A minibinder against the FKBP-type domain of FKBP5

A lone tyrosine marks this site on the FKBP-type PPIase domain of FKBP5, a peptidyl-prolyl cis-trans isomerase from Saimiri boliviensis boliviensis. Beside it lie a nonpolar patch and a strand whose backbone is open to pairing. All structures and binding outcomes described here are computed, and none is measured in an assay.

Target sequence: GARVQIHLEGRCGGRVFDCRDVAFTVGEGEDHDIPIGIDKALEKMQREEQCILHLGPRYGFGEAGKPKFGIEPNAELIYEVTLKSFE

Starting design, 68 residues: MLILIGENENYKVYIDKEGFFMIQARPGKKIKSKIIPIPPNYEGEKEEYEVKKEDLEKVIKEIKRKYQ

The predicted pose of the binder on its target:
Amino acid sequence: GARVQIHLEGRCGGRVFDCRDVAFTVGEGEDHDIPIGIDKALEKMQREEQCILHLGPRYGFGEAGKPKFGIEPNAELIYEVTLKSFE
Amino acid sequence: MLILIGENENYKVYIDKEGFFMIQARPGKKIKSKIIPIPPNYEGEKEEYEVKKEDLEKVIKEIKRKYQ
Repeated sequence: GARVQIHLEGRCGGRVFDCRDVAFTVGEGEDHDIPIGIDKALEKMQREEQCILHLGPRYGFGEAGKPKFGIEPNAELIYEVTLKSFE
Repeated sequence: MLILIGENENYKVYIDKEGFFMIQARPGKKIKSKIIPIPPNYEGEKEEYEVKKEDLEKVIKEIKRKYQ
């Protein structure tokens, strides 16, 4: 786990449920309400790269969903992620 | 496990049969901010899923067309 600064925008069913800059250690995204799919994507990214992610529930919030974000169980997610820097 | 299924001068594309699709812009390139819809449930058996280079080029071309 490298510590990173990213910008993310998460959508579910067209609704943006999360849009923020966040700093965290790759692999610890769960502590920041970030699904594991983003941790996996960051392992493939370099500074200043962008990606678009389409995540099924296994890489998203799973069968539990994420009530904080209004995400139902087994929801599919679309994320845009920019890796801004490493700290 | 994420598998690199293709790339060109602008993009890399990764997939995992368990429901992960990633389009990564190469350094110095940008992806348009539109959400790119792909089928949430592709039809192949997860263990039998295979994406050929020709199919990857079609996917990348379609995404570019939708977001121009």

In the starting model, the binder's third strand runs along the target's, with G19, F21, I23 and A25 making backbone hydrogen bonds to target G56, H54, I52 and Q50, respectively. Binder F20 rests against the tyrosine, target Y59, and its nonpolar neighbours, with binder M22 alongside. Each variant is made from, and compared with, the working design, meaning the best so far. Residues belong to the binder unless marked as the target's.

1. For the I38Y variant, predicted affinity stays about level with the starting design. Neither isoleucine nor tyrosine holds a steady target contact from this fourth-strand position. Elsewhere, R26 gains a salt bridge to target E49, while I31 loses its backbone hydrogen bond to target Q50. The change is not kept.

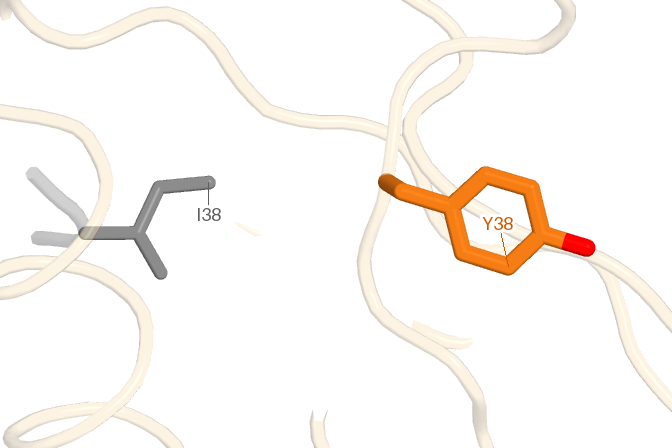
I38Y, with the old binder overlaid on the new pose, the old side chain gray and the new orange; target residues, blue in close-ups, are too distant to draw here. In every panel, a dashed line is a polar contact in that particular model; some don't hold up in repeat predictions, and the text doesn't count them.

2. Introducing D16L and I35Y brings a decline in predicted binding. On the second strand, leucine touches target K40 and Y59 but cannot reproduce the aspartate's hydrogen bond to that tyrosine, and E18 loses its salt bridge to target R58. Position 35 has no steady contact in either form. The polar losses are a plausible cause, though neither change is isolated. Both are dropped.

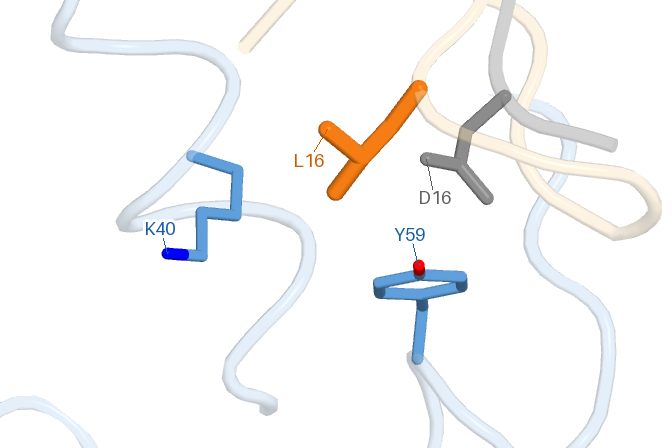
D16L with target K40 and Y59.

3. The form carrying E45K and K52S is predicted to perform better than the working design. Position 45, in a loop, and position 52, on the fifth strand, lack steady target contacts before and after, so the contacts do not explain the gain. Both changes are carried forward.

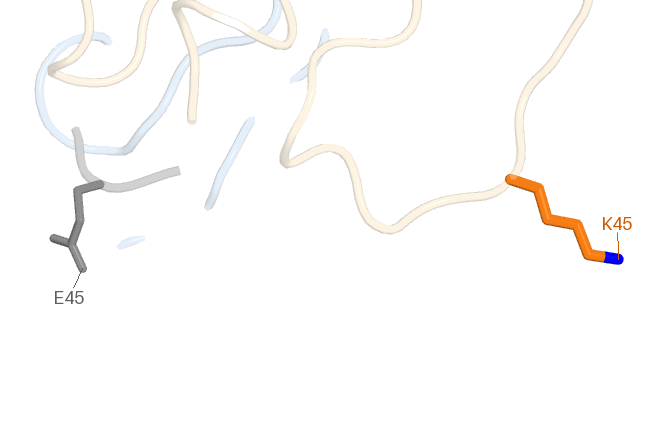
E45K, old binder overlaid on the new pose, with no target residue in range.

4. For this binder, E18D with F20L hinders predicted binding. The shorter acid in the loop exchanges contact with target R58 for target Y59. Leucine retains target G37, L55 and Y59 but misses target A41 and L53, suggesting that it fills the patch less completely than phenylalanine. K45 also approaches the like charge of target R11. Either change could be responsible, and neither is kept.

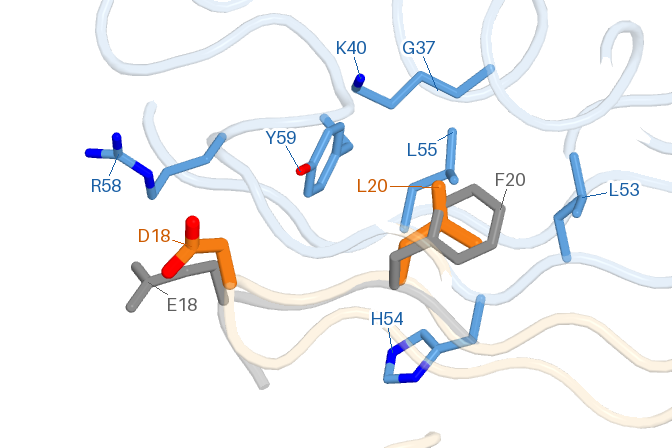
F20L and E18D with target G37, L53, L55, R58 and Y59.

5. Setting D16L, E18M, Q24E and R26N against the working design gives the latter a large advantage in predicted binding. The variant cannot be placed reliably, so its contacts are unknown. Previously, D16 hydrogen-bonds to target Y59, E18 touches target R58 and R26 grazes target E49. Q24, on the pairing strand, hydrogen-bonds to target E49 and the backbone of target K44. Glutamate there lacks the amide donor and may repel that acid, one of several possible causes. The set is discarded.

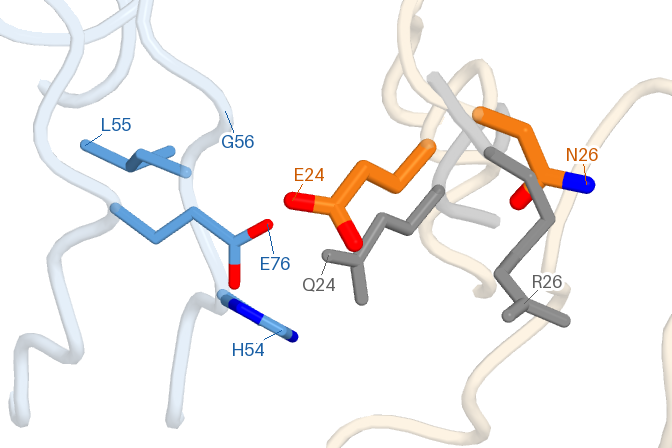
Q24E and R26N, old binder overlaid on the new pose, with target H54, L55, G56 and E76.

6. The M22W variant looks, in prediction, like a far worse binder than the working design. Methionine reaches from the pairing strand to target A41, M45, C51 and L53, whereas tryptophan yields no dependable pose. A space that suits a slender, flexible chain probably cannot take a rigid double ring. Methionine stays.

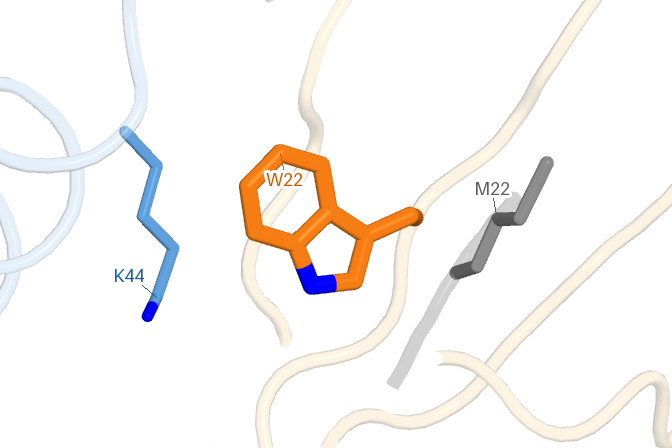
M22W, old binder overlaid on the new pose, with target K44.

7. For the variant with Y14Q and G19H, predicted affinity falls sharply. In the working design, Y14 on the second strand lies against target K44, and G19 pairs with target G56. The variant's placement is uncertain. Histidine may crowd the close backbone approach that glycine allows, and losing the aromatic ring may also matter. Neither change is kept.

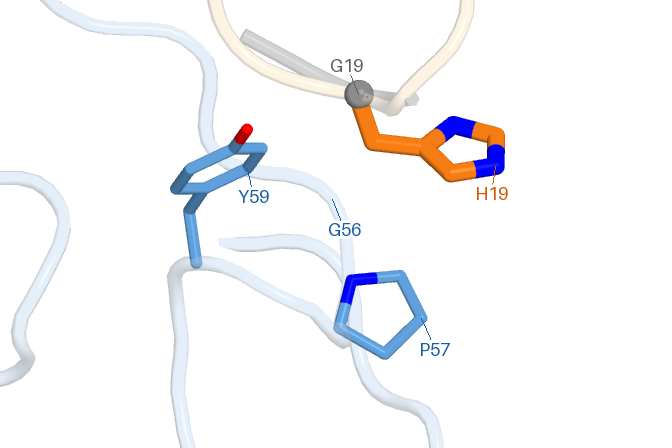
G19H with target G56, P57 and Y59.

8. Introducing F20Y, I23E, A25R and I31L brings a steep decline in predicted binding. No trustworthy pose remains. The changes add a hydroxyl at the nonpolar patch, put charges on the residues paired with target I52 and Q50, and reshape a loop contact with target Q50, C51 and I52. Any could contribute, and all are dropped.

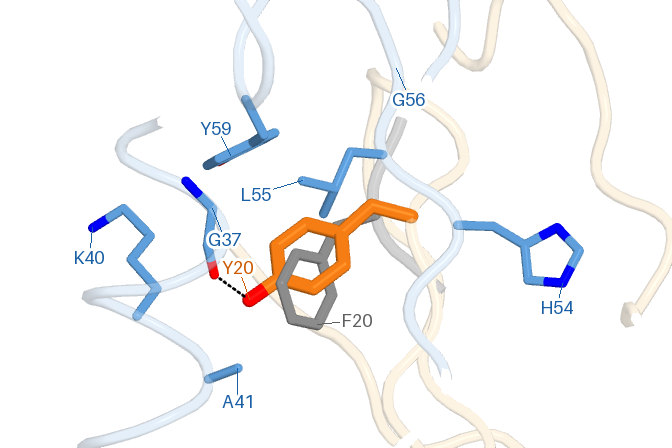
F20Y with target G37, K40, A41, L55 and Y59.

9. The form carrying E18Q, F20Y, A25H and Y49W is predicted to perform far worse than the working design. Its contacts cannot be assigned. It removes the negative charge beside target R58 and enlarges the residue paired with target Q50, while Y49, on the fifth strand, has no steady contact to lose. The recurrence of F20Y suggests, without proving, that the patch tolerates a hydroxyl poorly. The working design stands.

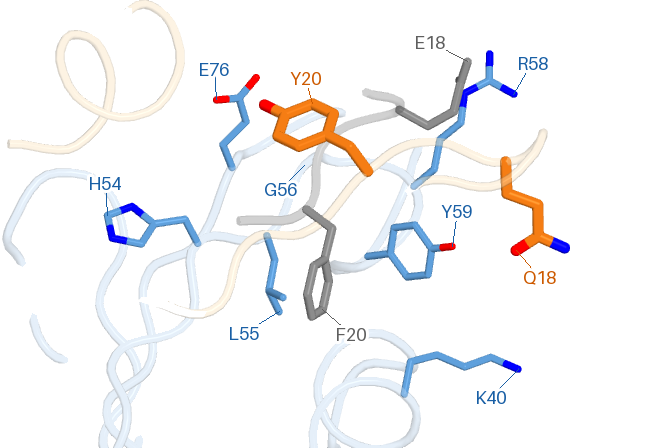
F20Y and E18Q with target K40, L55, R58 and Y59.

10. For this binder, combining V13I, G28E, K34N and E54K helps predicted binding. These positions, spread over the second strand, loops and helix, hold no steady target contact before or after. P27 gains contact with target E48 and K30 with target Q50, while I31 loses its packing against target Q50 and C51. A resettled loop may contribute, but no single change can be credited. All four are carried forward.

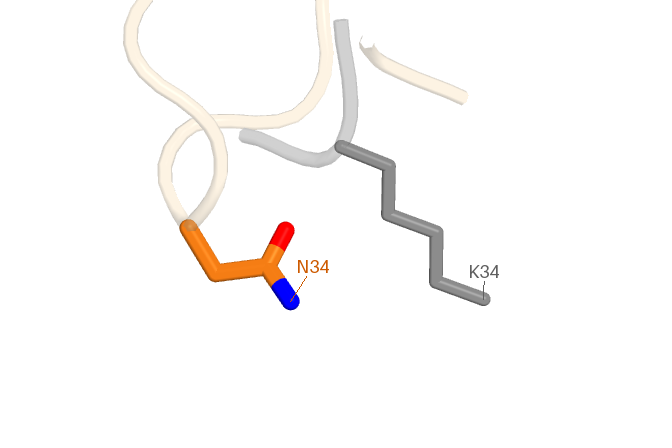
K34N, old binder overlaid on the new pose, with no target residue in range.

11. Comparing F21Q plus R26Y with the working design strongly favors the latter in predicted binding. Beforehand, F21 both pairs with target H54 and lies against it, while R26 only brushes target E49 from a loop. The variant has no reliable pose. Losing the ring beside the histidine seems the likelier cause, although the changes are not separated. Both are discarded.

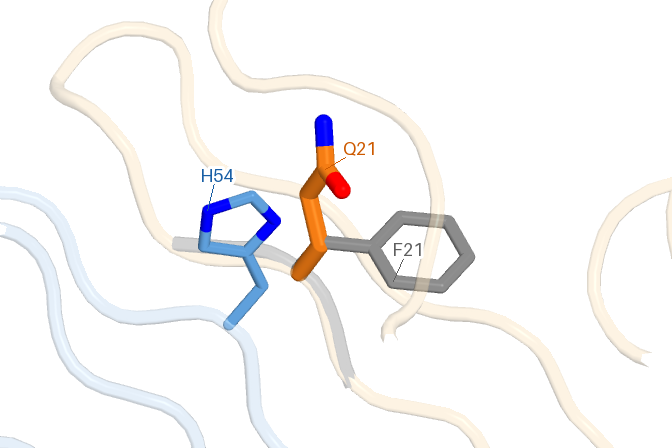
F21Q with target H54.

12. The variant with E18D and F21Y looks like a much worse binder in the prediction. Aspartate still touches target R58 but loses the salt bridge that E18 makes in the current working design. Tyrosine keeps the backbone bond to target H54 but no longer packs against it, so an aromatic ring alone may not suffice. P27 also leaves target E48 and E49. Neither change is kept.

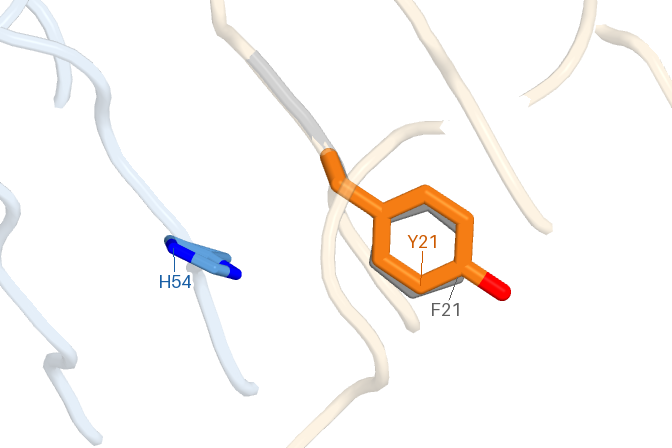
F21Y with target H54.

13. For the variant with E18D, G19T, K30S and S33Y, predicted affinity falls steeply. Its position on the target is unresolved. In the working design, E18 bridges to target R58, K30 touches target Q50 and S33 skims target E9 and E80, all from loops. Branched threonine could obstruct the pairing of position 19 with target G56, as proposed for histidine, but the other changes confound this reading. All are dropped.

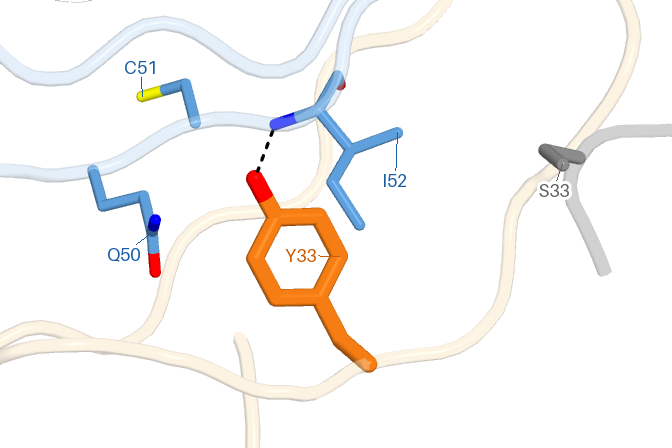
S33Y, old binder overlaid on the new pose, with target Q50, C51 and I52.

14. Introducing P40V brings an improvement in predicted binding. Neither residue at this loop position steadily touches the target. Elsewhere, E18, F20 and I31 gain contacts with target Y59, K40 and Q50, respectively, while K30 and I36 lose theirs with target Q50 and I78. Releasing proline's backbone constraint may let the binder seat differently. The change is carried forward.

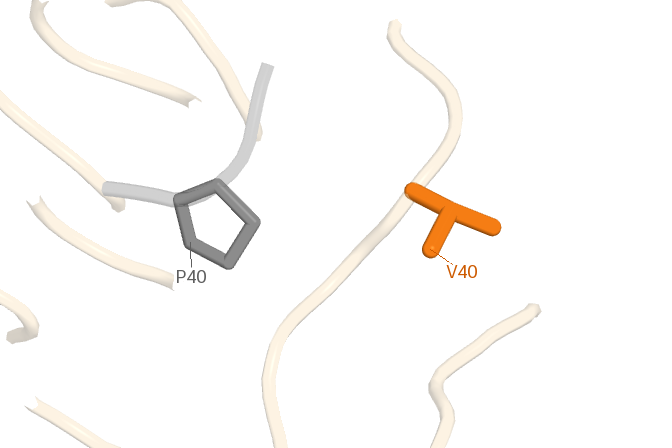
P40V, old binder overlaid on the new pose, with no target residue in range.

15. The form carrying A25L and I60V is predicted to perform worse than the working design. Leucine keeps the backbone bond to target Q50 and adds packing there, but I31 loses its hold on target Q50 and C51. On the helix, valine touches target H54 as isoleucine does. Leucine may displace the neighbouring loop, though a cost from the smaller valine cannot be excluded. Neither is kept.

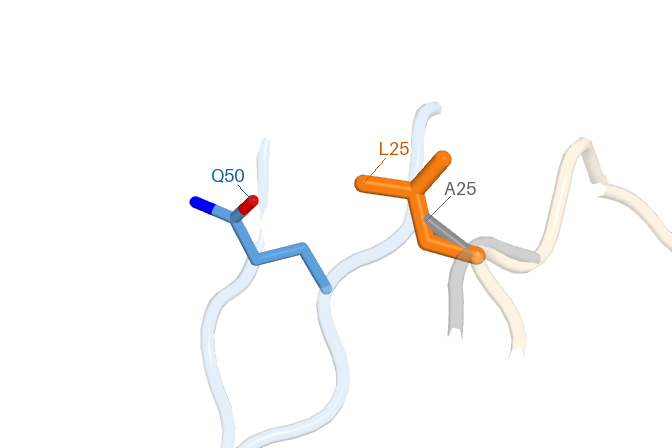
A25L with target Q50.

16. For this binder, combining D16I, G19L, F20D and F21T greatly hinders predicted binding. No dependable pose emerges. The changes remove the hydrogen-bond partner of target Y59, add bulk opposite target G56, put a charge at the nonpolar patch and take the ring away from target H54. Each is a plausible liability, and the set is discarded.

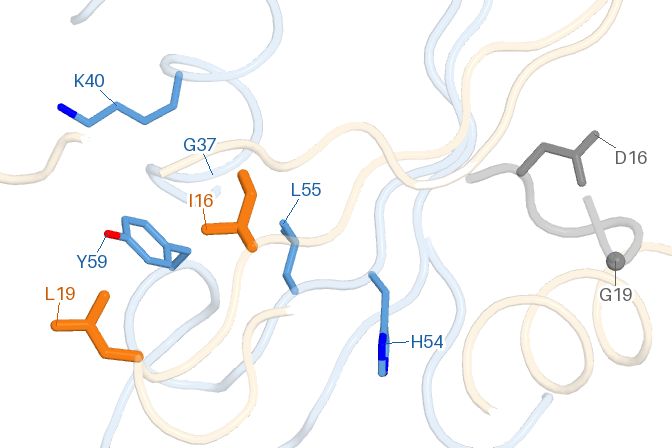
D16I and G19L, old binder overlaid on the new pose, with target G37, K40, H54, L55 and Y59.

17. Setting N34D and R65K against the working design gives roughly a tie in predicted binding. Neither the loop position nor the helix position has a steady target contact in either form. K30 gains a hydrogen bond to the backbone of target E48, and I31 loses touch with target C51. The working design is unchanged.

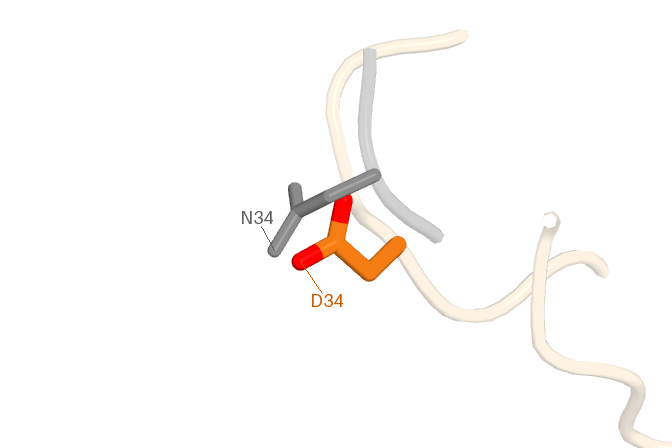
N34D, with no target residue in range.

18. The I31V variant looks, in prediction, like neither a better nor a worse binder. Isoleucine makes a backbone hydrogen bond to target Q50 and lies against target Q50, C51 and I52, whereas valine only grazes the first of these. A25 gains contact with target Q50, which may compensate, or the loop contact may simply matter little. Isoleucine is retained.

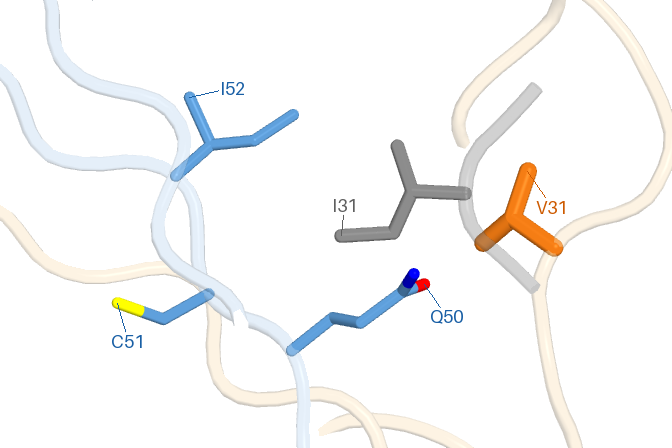
I31V with target Q50, C51 and I52.

19. For the variant with E18D, F21M, P27Y and I31N, predicted affinity falls sharply. Aspartate here preserves the salt bridge to target R58, and Y27 hydrogen-bonds to target E48 while giving up target E49. Methionine keeps the backbone bond to target H54 but loses the packing, E57 also leaves that histidine, and N31 has no steady contact. The losses around target H54 fit the other results at position 21, without isolating a cause. None of the changes is kept.

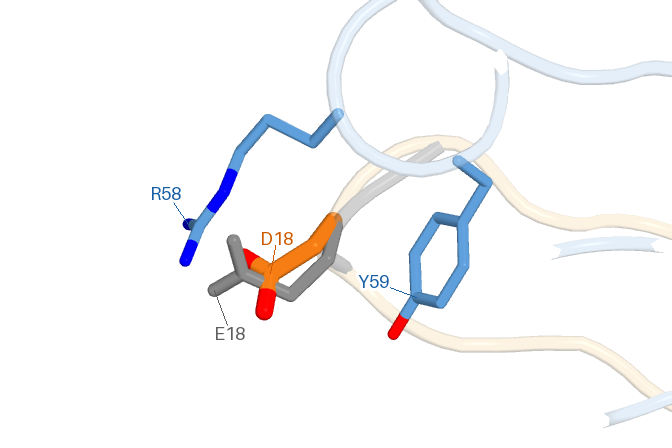
E18D with target R58 and Y59.

The best design overall is variant 14, which carries V13I, G28E, K34N, P40V, E45K, K52S and E54K. It is predicted to bind far better than the start, and its interface is modelled with moderate confidence.

Final design: MLILIGENENYKIYIDKEGFFMIQARPEKKIKSNIIPIPVNYEGKKEEYEVSKKDLEKVIKEIKRKYQ

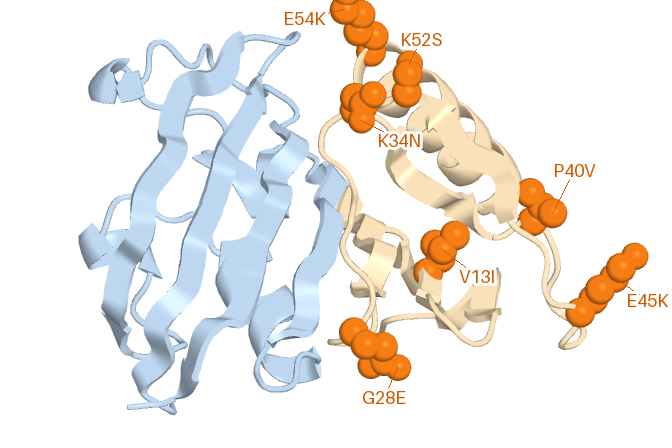
The final complex, with the target pale blue, the binder pale orange and side chains that differ from the start as orange spheres.

The predictions favor a binder strand paired with target Q50, I52, H54 and G56. It carries phenylalanine at 20 for the nonpolar patch, phenylalanine at 21 against target H54, flexible methionine at 22 and a hydrogen-bond donor at 24, with small residues at 19 and 25. The acids D16 and E18 meet target Y59 and R58. In the final model the helix contributes too: E57, I60, K61 and K64 surround target H54, while K53 and K61 form salt bridges with target E80 and E76.

The predictions disfavor tryptophan at 22 most directly. Combined changes also argue against charges along the pairing strand, bulk at its ends, and replacement of either phenylalanine or either acid. Every predicted gain comes from positions without steady target contact, so the favored course is to preserve the pairing strand and vary the scaffold around it.